The site on this target, a CpsB/CapC family capsule biosynthesis tyrosine phosphatase from Lactobacillus delbrueckii, mixes small and aliphatic side chains with polar loops. A binder must cover the nonpolar surface without leaving buried polar groups unpaired. Every structure and every statement about binding here comes from computation, with nothing measured.

The target sequence, possibly a single domain, is: MIFQLSCEGITPVIAHPERNAQIIAEPQRLYKFVDDGGLAQVTATSLVGAFGEQVQRTAKEFVKCGLVQVVASDAHTLKNRGFGKIVVLQ

The starting nanobody is: QVQLVESGGGLVQAGASLRLSCAASGSIDDDDIYAFGWYRQAPGKQRELVAAIEGYDDNPNYADSVKGRFTISRDRAKNMVYLQMNSLKPEDTAVYYCNFQSFGIYDHSQSWGQGTQVTVSS

Numbering runs sequentially along each chain rather than following an antibody scheme. All substitutions are in the nanobody, and each round is compared with the template, the best design so far.

Round 1 makes D31→H, Y34→N, E54→S and Y56→D. In CDR1, D31 forms a salt bridge with target R81 and Y34 grazes target A44. In CDR2, E54 hydrogen-bonds to target A44 and T45, and Y56 to target Q41. The set is predicted to be damaging. No reliable pose emerges, perhaps because several polar contacts are disturbed at once.

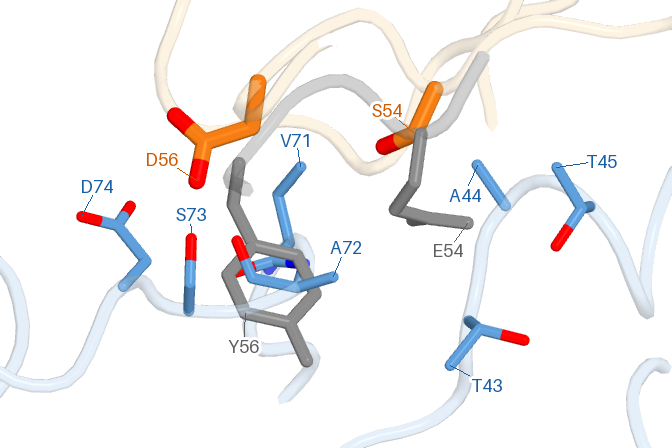
Y56→D and E54→S near target T43–T45 and V71–D74, with old side chains gray, new ones orange and target residues blue. These views use one predicted model apiece and draw its polar contacts as dashes; a bond that most other predictions lack is treated as absent in the text.

Round 2 combines D31→M and Y56→H with F103→S and I105→L in CDR3. Besides the D31 and Y56 contacts, this affects F103, which rests on target A44, L47 and V48; I105 has no stable partner. The predicted effect is severely damaging, and the complex is poorly defined. Serine's inability to cover that nonpolar patch is one plausible cause.

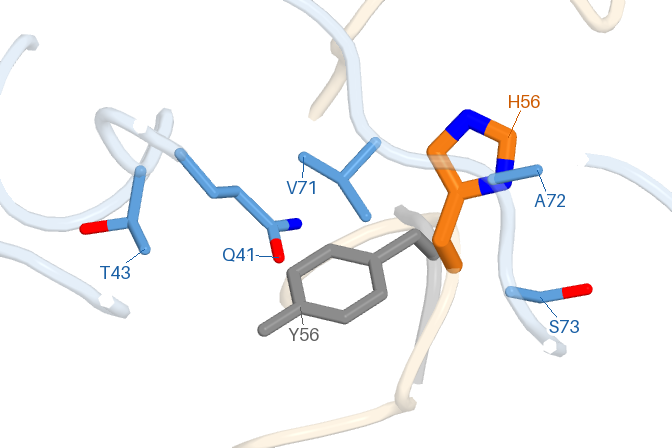
Y56→H, overlaid on the template pose, near target Q41, T43 and V71–S73.

Round 3 pairs D31→E, at the salt bridge to target R81, with I105→F, at a position without lasting contacts. The pair is predicted to be damaging and yields no dependable pose. Since glutamate keeps the charge, its extra length or the new ring may be responsible.

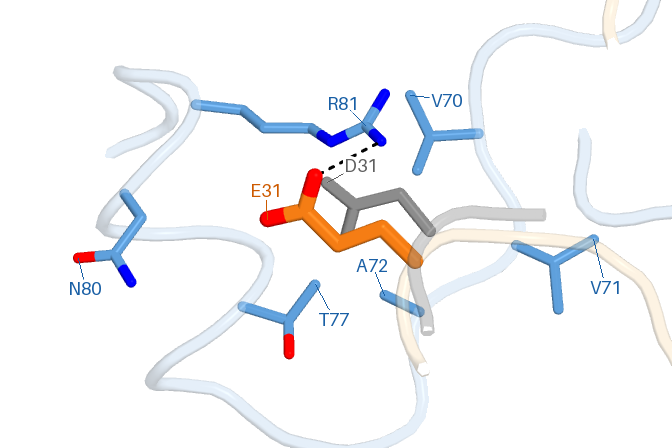
D31→E near target V70–A72, N80 and R81.

Round 4 introduces N61→S and G104→Y. N61 in CDR2 lies against target A50 and F51, while G104 makes no steady contact. This is predicted to be strongly damaging, with the binding mode unresolved. Replacing a flexible glycine could distort CDR3 beside F103, although neither substitution is tested alone.

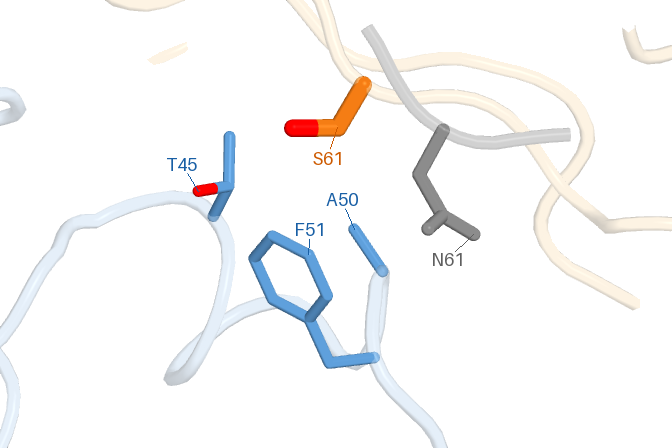
N61→S near target T45, A50 and F51.

Round 5 applies Y34→K and A35→W where Y34 brushes target A44 and A35 sits against it. The changes are predicted to be very damaging. No convincing complex forms, and tryptophan is probably too large for the space facing this target helix.

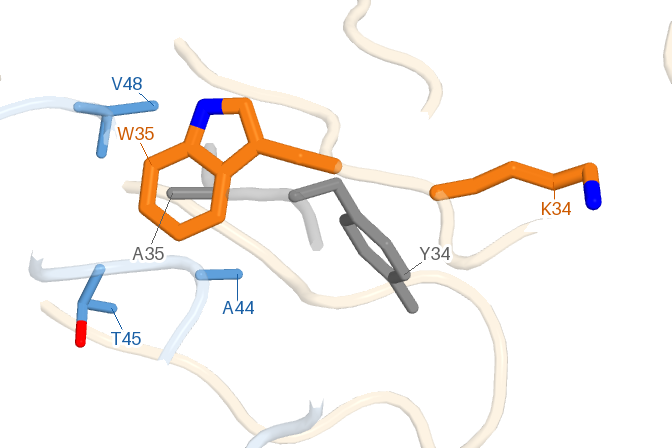
A35→W and Y34→K near target A44, T45 and V48.

Round 6 makes D32→N, Y34→N, N61→S and I105→Q. D32 and I105 lack stable partners, Y34 skims target A44, and N61 covers target A50 and F51. The combination is predicted to be advantageous and becomes the template. Q105 lies against target K64 and G66 and hydrogen-bonds to the K64 backbone, S61 meets target T45, and I33 gains target L47. N32 and N34 contribute little directly, and A35 and F103 loosen from target A44. The glutamine amide plausibly adds an anchor that isoleucine cannot, though credit is shared. Y34→N and N61→S evidently need not be harmful, despite rounds 1 and 4.

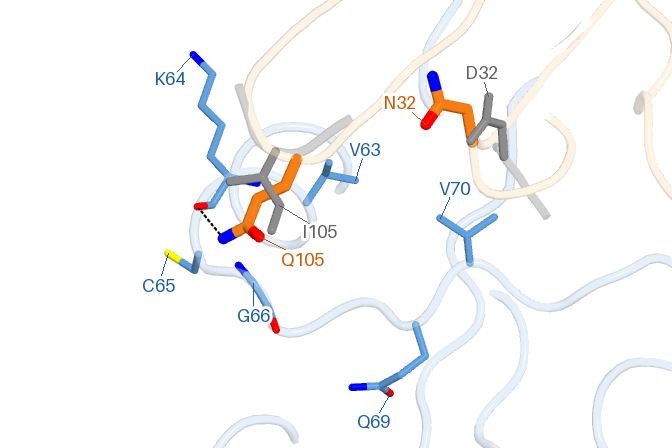
I105→Q and D32→N near target V63–G66, Q69 and V70.

Round 7 tests E54→D, Y56→E, S61→N and Q105→Y. E54 bonds to target A44 and T45, Y56 contacts target Q41, A72 and S73, S61 touches target T45, and Q105 holds the target K64 backbone. Together they are predicted to be highly damaging, leaving no credible pose. Removing both the Y56 ring and the Q105 amide may cost too much.

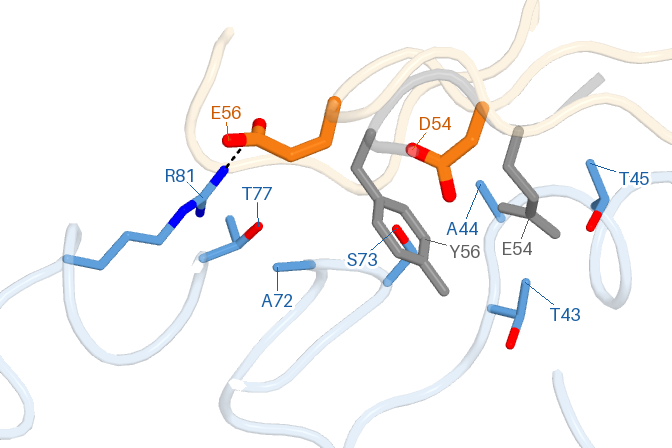
Y56→E and E54→D near target T43–T45, A72, S73 and R81.

Round 8 brings N34→L, at a marginal contact with target A44, and E54→K, at the hydrogen bonds to target A44 and T45. The prediction is strongly damaging, with no settled pose. A long, positive side chain probably suits this helix backbone less well than a carboxylate, which can accept hydrogen bonds.

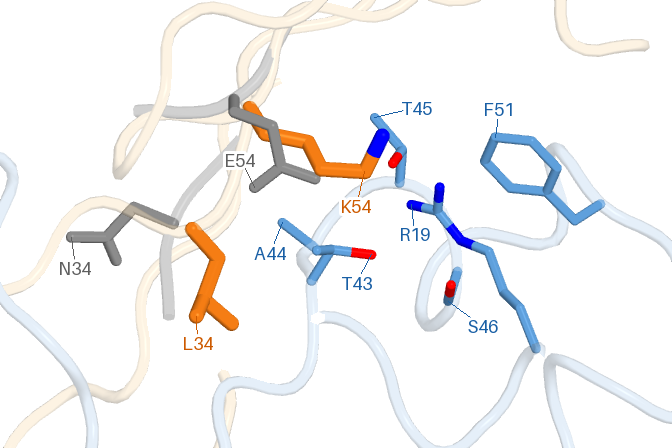
E54→K and N34→L, overlaid on the template pose, near target T43–S46 and F51.

Round 9 comprises A35→V, Y56→T, S102→D and Q105→D. A35 now only grazes target A44 and S102 has no regular partner, whereas Y56 contacts target Q41, A72 and S73, and Q105 bonds to target K64. The set is predicted to be severely damaging, and docking is uncertain. Loss of the ring, or two new negative charges in CDR3, could explain this.

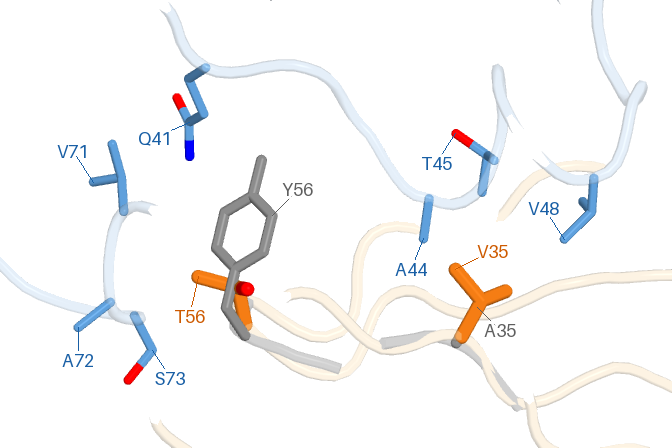
Y56→T and A35→V, overlaid on the template pose, near target Q41, A44, V48 and V71–S73.

Round 10 makes D31→F and I33→R. D31 pairs with target R81, and I33 nestles among target V42, T43, A44, L47 and V68. These substitutions are predicted to be very damaging. No reliable pose remains, as might be expected when a charge enters mostly nonpolar surroundings.

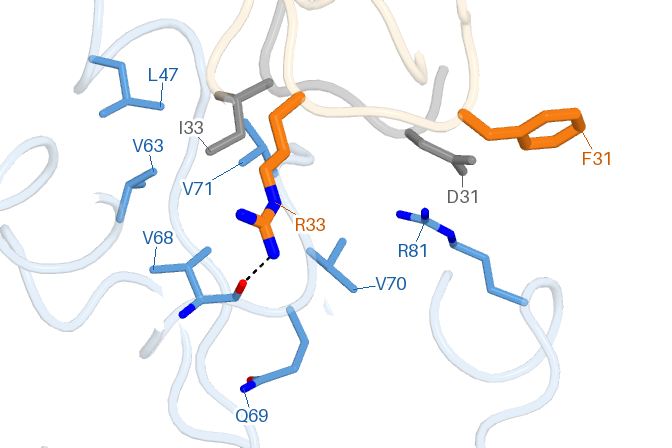
I33→R and D31→F near target L47, V63, V68–V71 and R81.

Round 11 combines N32→M, D57→H, Q101→V and Q105→A. N32 has no steady partner, D57 brushes target S73, Q101 rests on target V48, and Q105 bonds to target K64. The outcome is predicted to be highly damaging, without a defined complex. Alanine cannot replace the Q105 side-chain bond, but the other changes may matter too.

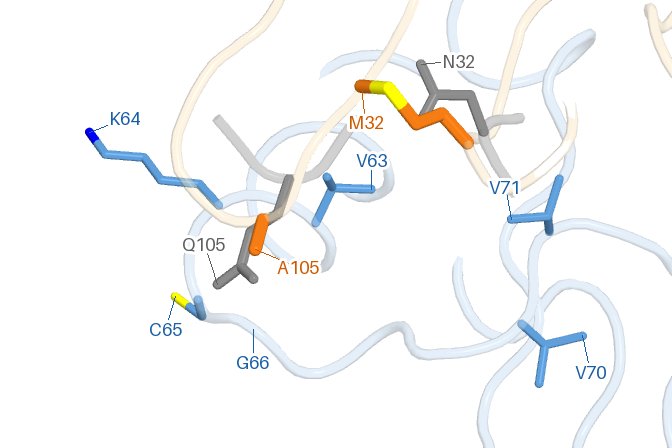
Q105→A and N32→M near target V63–G66, V70 and V71.

Round 12 pairs A35→V, at a light contact with target A44, with E54→D, which shortens the side chain bonded to target A44 and T45. The pair is predicted to be advantageous and is carried forward. V35 packs against target A44 and V48, while D54 touches A44 but loses the hydrogen bonds. A52 reaches target T45, D57 bonds to target S73, and Y56 trades target Q41 and S73 for T77. Valine probably fills a small gap, and the shorter acid may let CDR2 settle differently. Their separate appearances in rounds 7 and 9 suggest that the accompanying substitutions caused those losses, or that these two work best together.

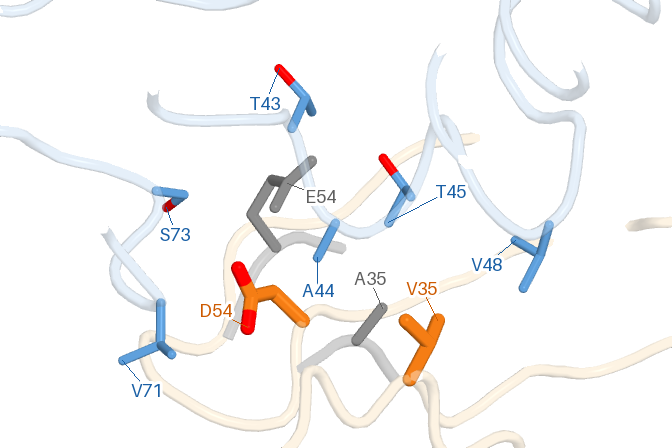
E54→D and A35→V near target T43–T45, V48 and S73.

Round 13 introduces I33→Y and D57→Q. I33 contacts target A44 and L47, and D57 hydrogen-bonds to both the backbone and side chain of target S73. This is predicted to be strongly damaging. Both side chains grow, but without a trustworthy pose the contacts cannot show which matters.

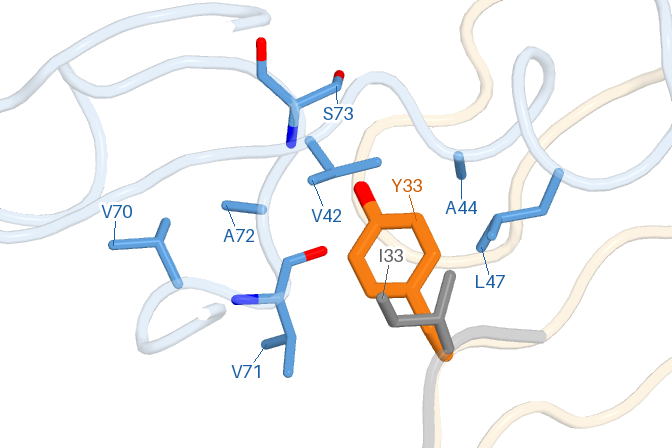
I33→Y, overlaid on the template pose, near target V42, A44, L47 and V70–S73.

Round 14 applies A52→Q, against target T45, and D57→W, at the bonds to target S73. The predicted result is severely damaging, and the binder finds no consistent placement. Added bulk at two close contacts may crowd CDR2.

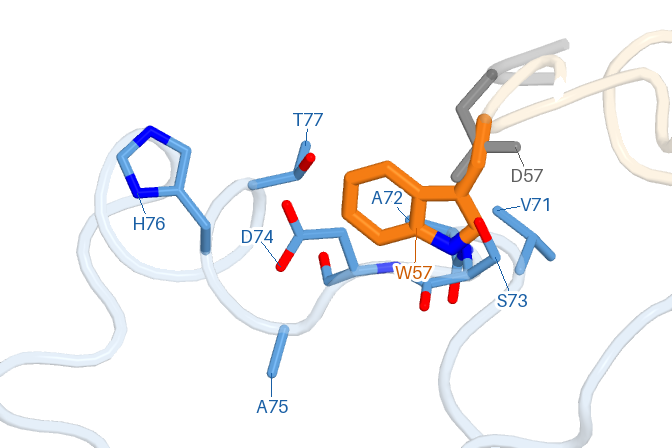
D57→W, overlaid on the template pose, near target V71–T77.

Round 15 makes D31→L, I33→K, I53→Q and F103→V. D31 no longer has a steady contact, I33 lies on target A44 and L47, I53 skims target T45, and F103 covers target L47 and V48. The set is predicted to be very damaging. The pose shifts: K33 moves to target Q69, V103 moves to target V63 and V71, and L31 and Q53 make only glancing contacts. N32 gains a backbone bond to target V71, but V35, A52 and D54 lose packing on the A44–V48 stretch of the target. Weakening two hydrophobic anchors probably releases that helix.

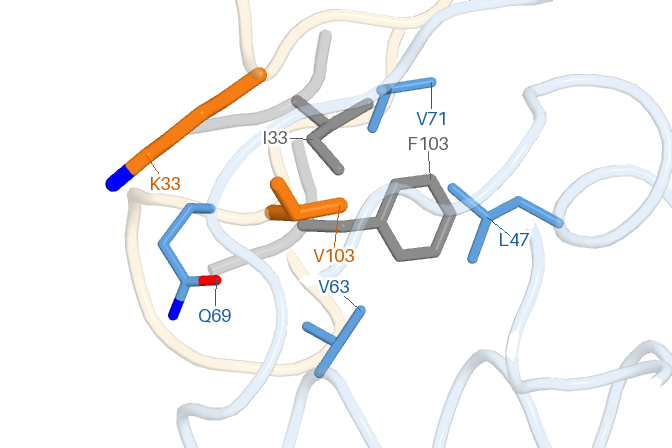
F103→V and I33→K near target L47, V63, Q69 and V71, with the template overlaid on the new pose.

Round 16 tests D54→E, Y56→L, N59→A and Q105→Y. D54 touches target A44, Y56 lies on target A72 and T77, N59 grazes target T43 and T45, and Q105 meets target K64 and G66. The combination is predicted to be highly damaging. The binder docks differently, with E54 bonded to target S73, L56 on target K85, A59 free and Y105 brushing the target's C-terminal end. Because earlier templates accommodate E54, the changes at 56 and 105 are likelier causes.

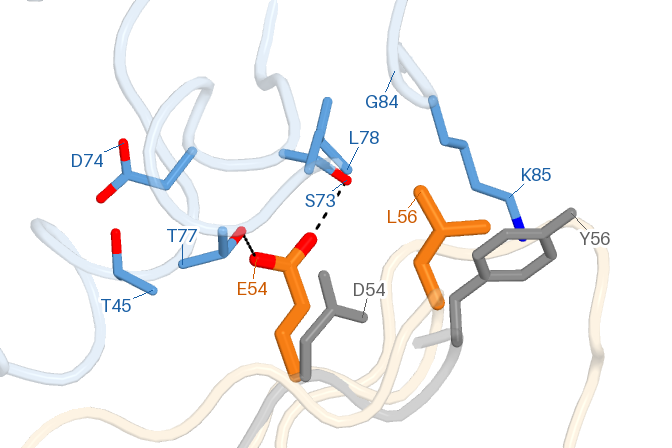
D54→E and Y56→L near target T45, S73, D74 and K85, with the template overlaid on the new pose.

Round 17 pairs I33→Y with N59→E. I33 rests on target A44 and L47, and N59 lightly touches target T43 and T45. The pair is predicted to be advantageous and becomes the template. Y33 packs among target Q41, V42, A44, L47, V63, V68 and V71, and hydrogen-bonds to the backbone of V42, V68 and V70. E59 only skims target T45, while Y56 leaves target T77 and D57 loses a bond to target S73. Tyrosine seems to fill a nonpolar pocket while satisfying its backbone groups. Round 13 made the same substitution on the same template, so either D57→Q is harmful or Y33 needs E59.

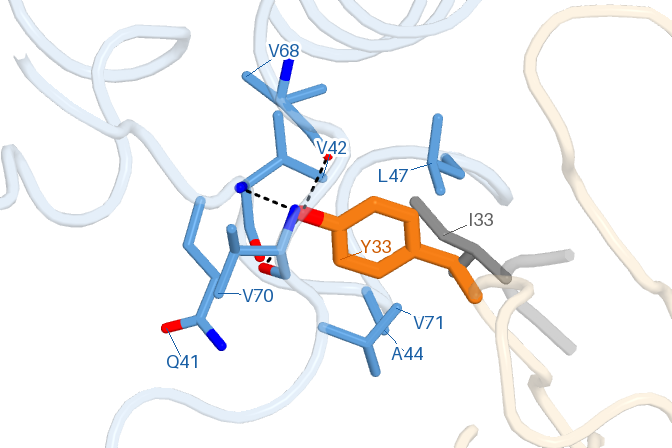
I33→Y near target Q41, V42, A44, L47, V68, V70 and V71.

Round 18 makes I53→T and S61→K. I53 grazes target T45, and S61 both packs against and hydrogen-bonds to it. The substitutions are predicted to be strongly damaging, with no reliable pose. Lysine may be too long for this close contact, although threonine could also unsettle CDR2.

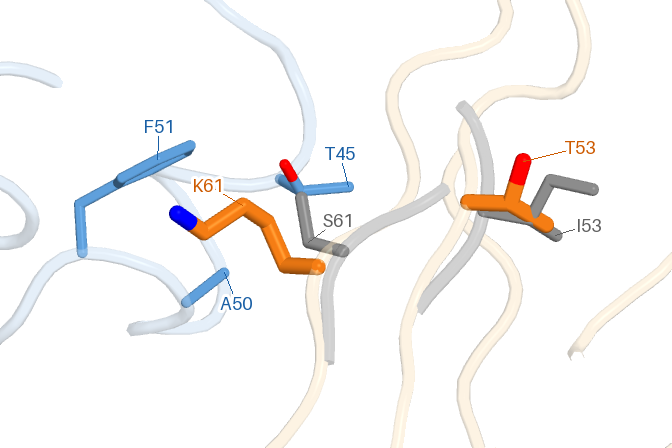
S61→K and I53→T, overlaid on the template pose, near target T45, A50 and F51.

The best design is that of round 17, carrying D32→N, I33→Y, Y34→N, A35→V, E54→D, N59→E, N61→S and I105→Q. It is predicted to be far better than the start, with a confidently modelled interface.

Its sequence is: QVQLVESGGGLVQAGASLRLSCAASGSIDDDNYNVFGWYRQAPGKQRELVAAIDGYDDEPSYADSVKGRFTISRDRAKNMVYLQMNSLKPEDTAVYYCNFQSFGQYDHSQSWGQGTQVTVSS

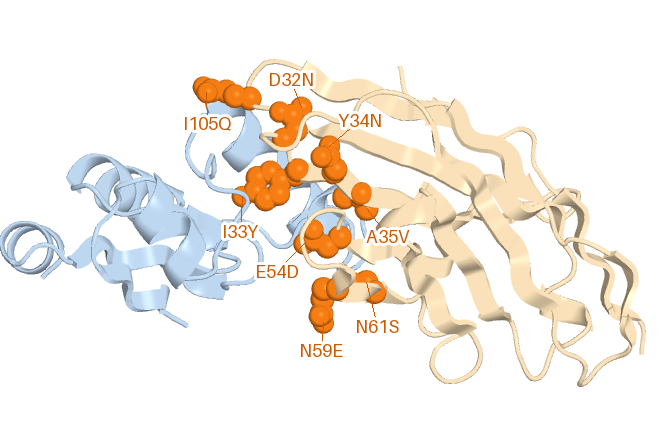
The final complex, with the target pale blue, the binder pale orange and side chains that differ from the start as orange spheres.

The predictions favor a hydrophobic core against target A44, L47 and V48, built from tyrosine at binder position 33, valine at 35 and phenylalanine at 103, with framework L49 on target A50. Y33 makes the broadest contact, combining ring packing with bonds to the target backbone. Around target A44 and T45, the favored binder residues are compact: A52, a short acid at 54 and a hydrogen-bonding serine at 61. At the edges, binder Y56 packs on target V71 and A72 and bonds to D74, while binder Q105 lies on target K64 and G66 and bonds to Q69.

The predictions disfavor positive charge at binder positions 33, 54 and 61, bulky replacements at 35, 52, 57 and 104, and loss of the Y56 ring, the F103 ring or the Q105 amide. Every round changes several residues, so these preferences are inferences from combinations.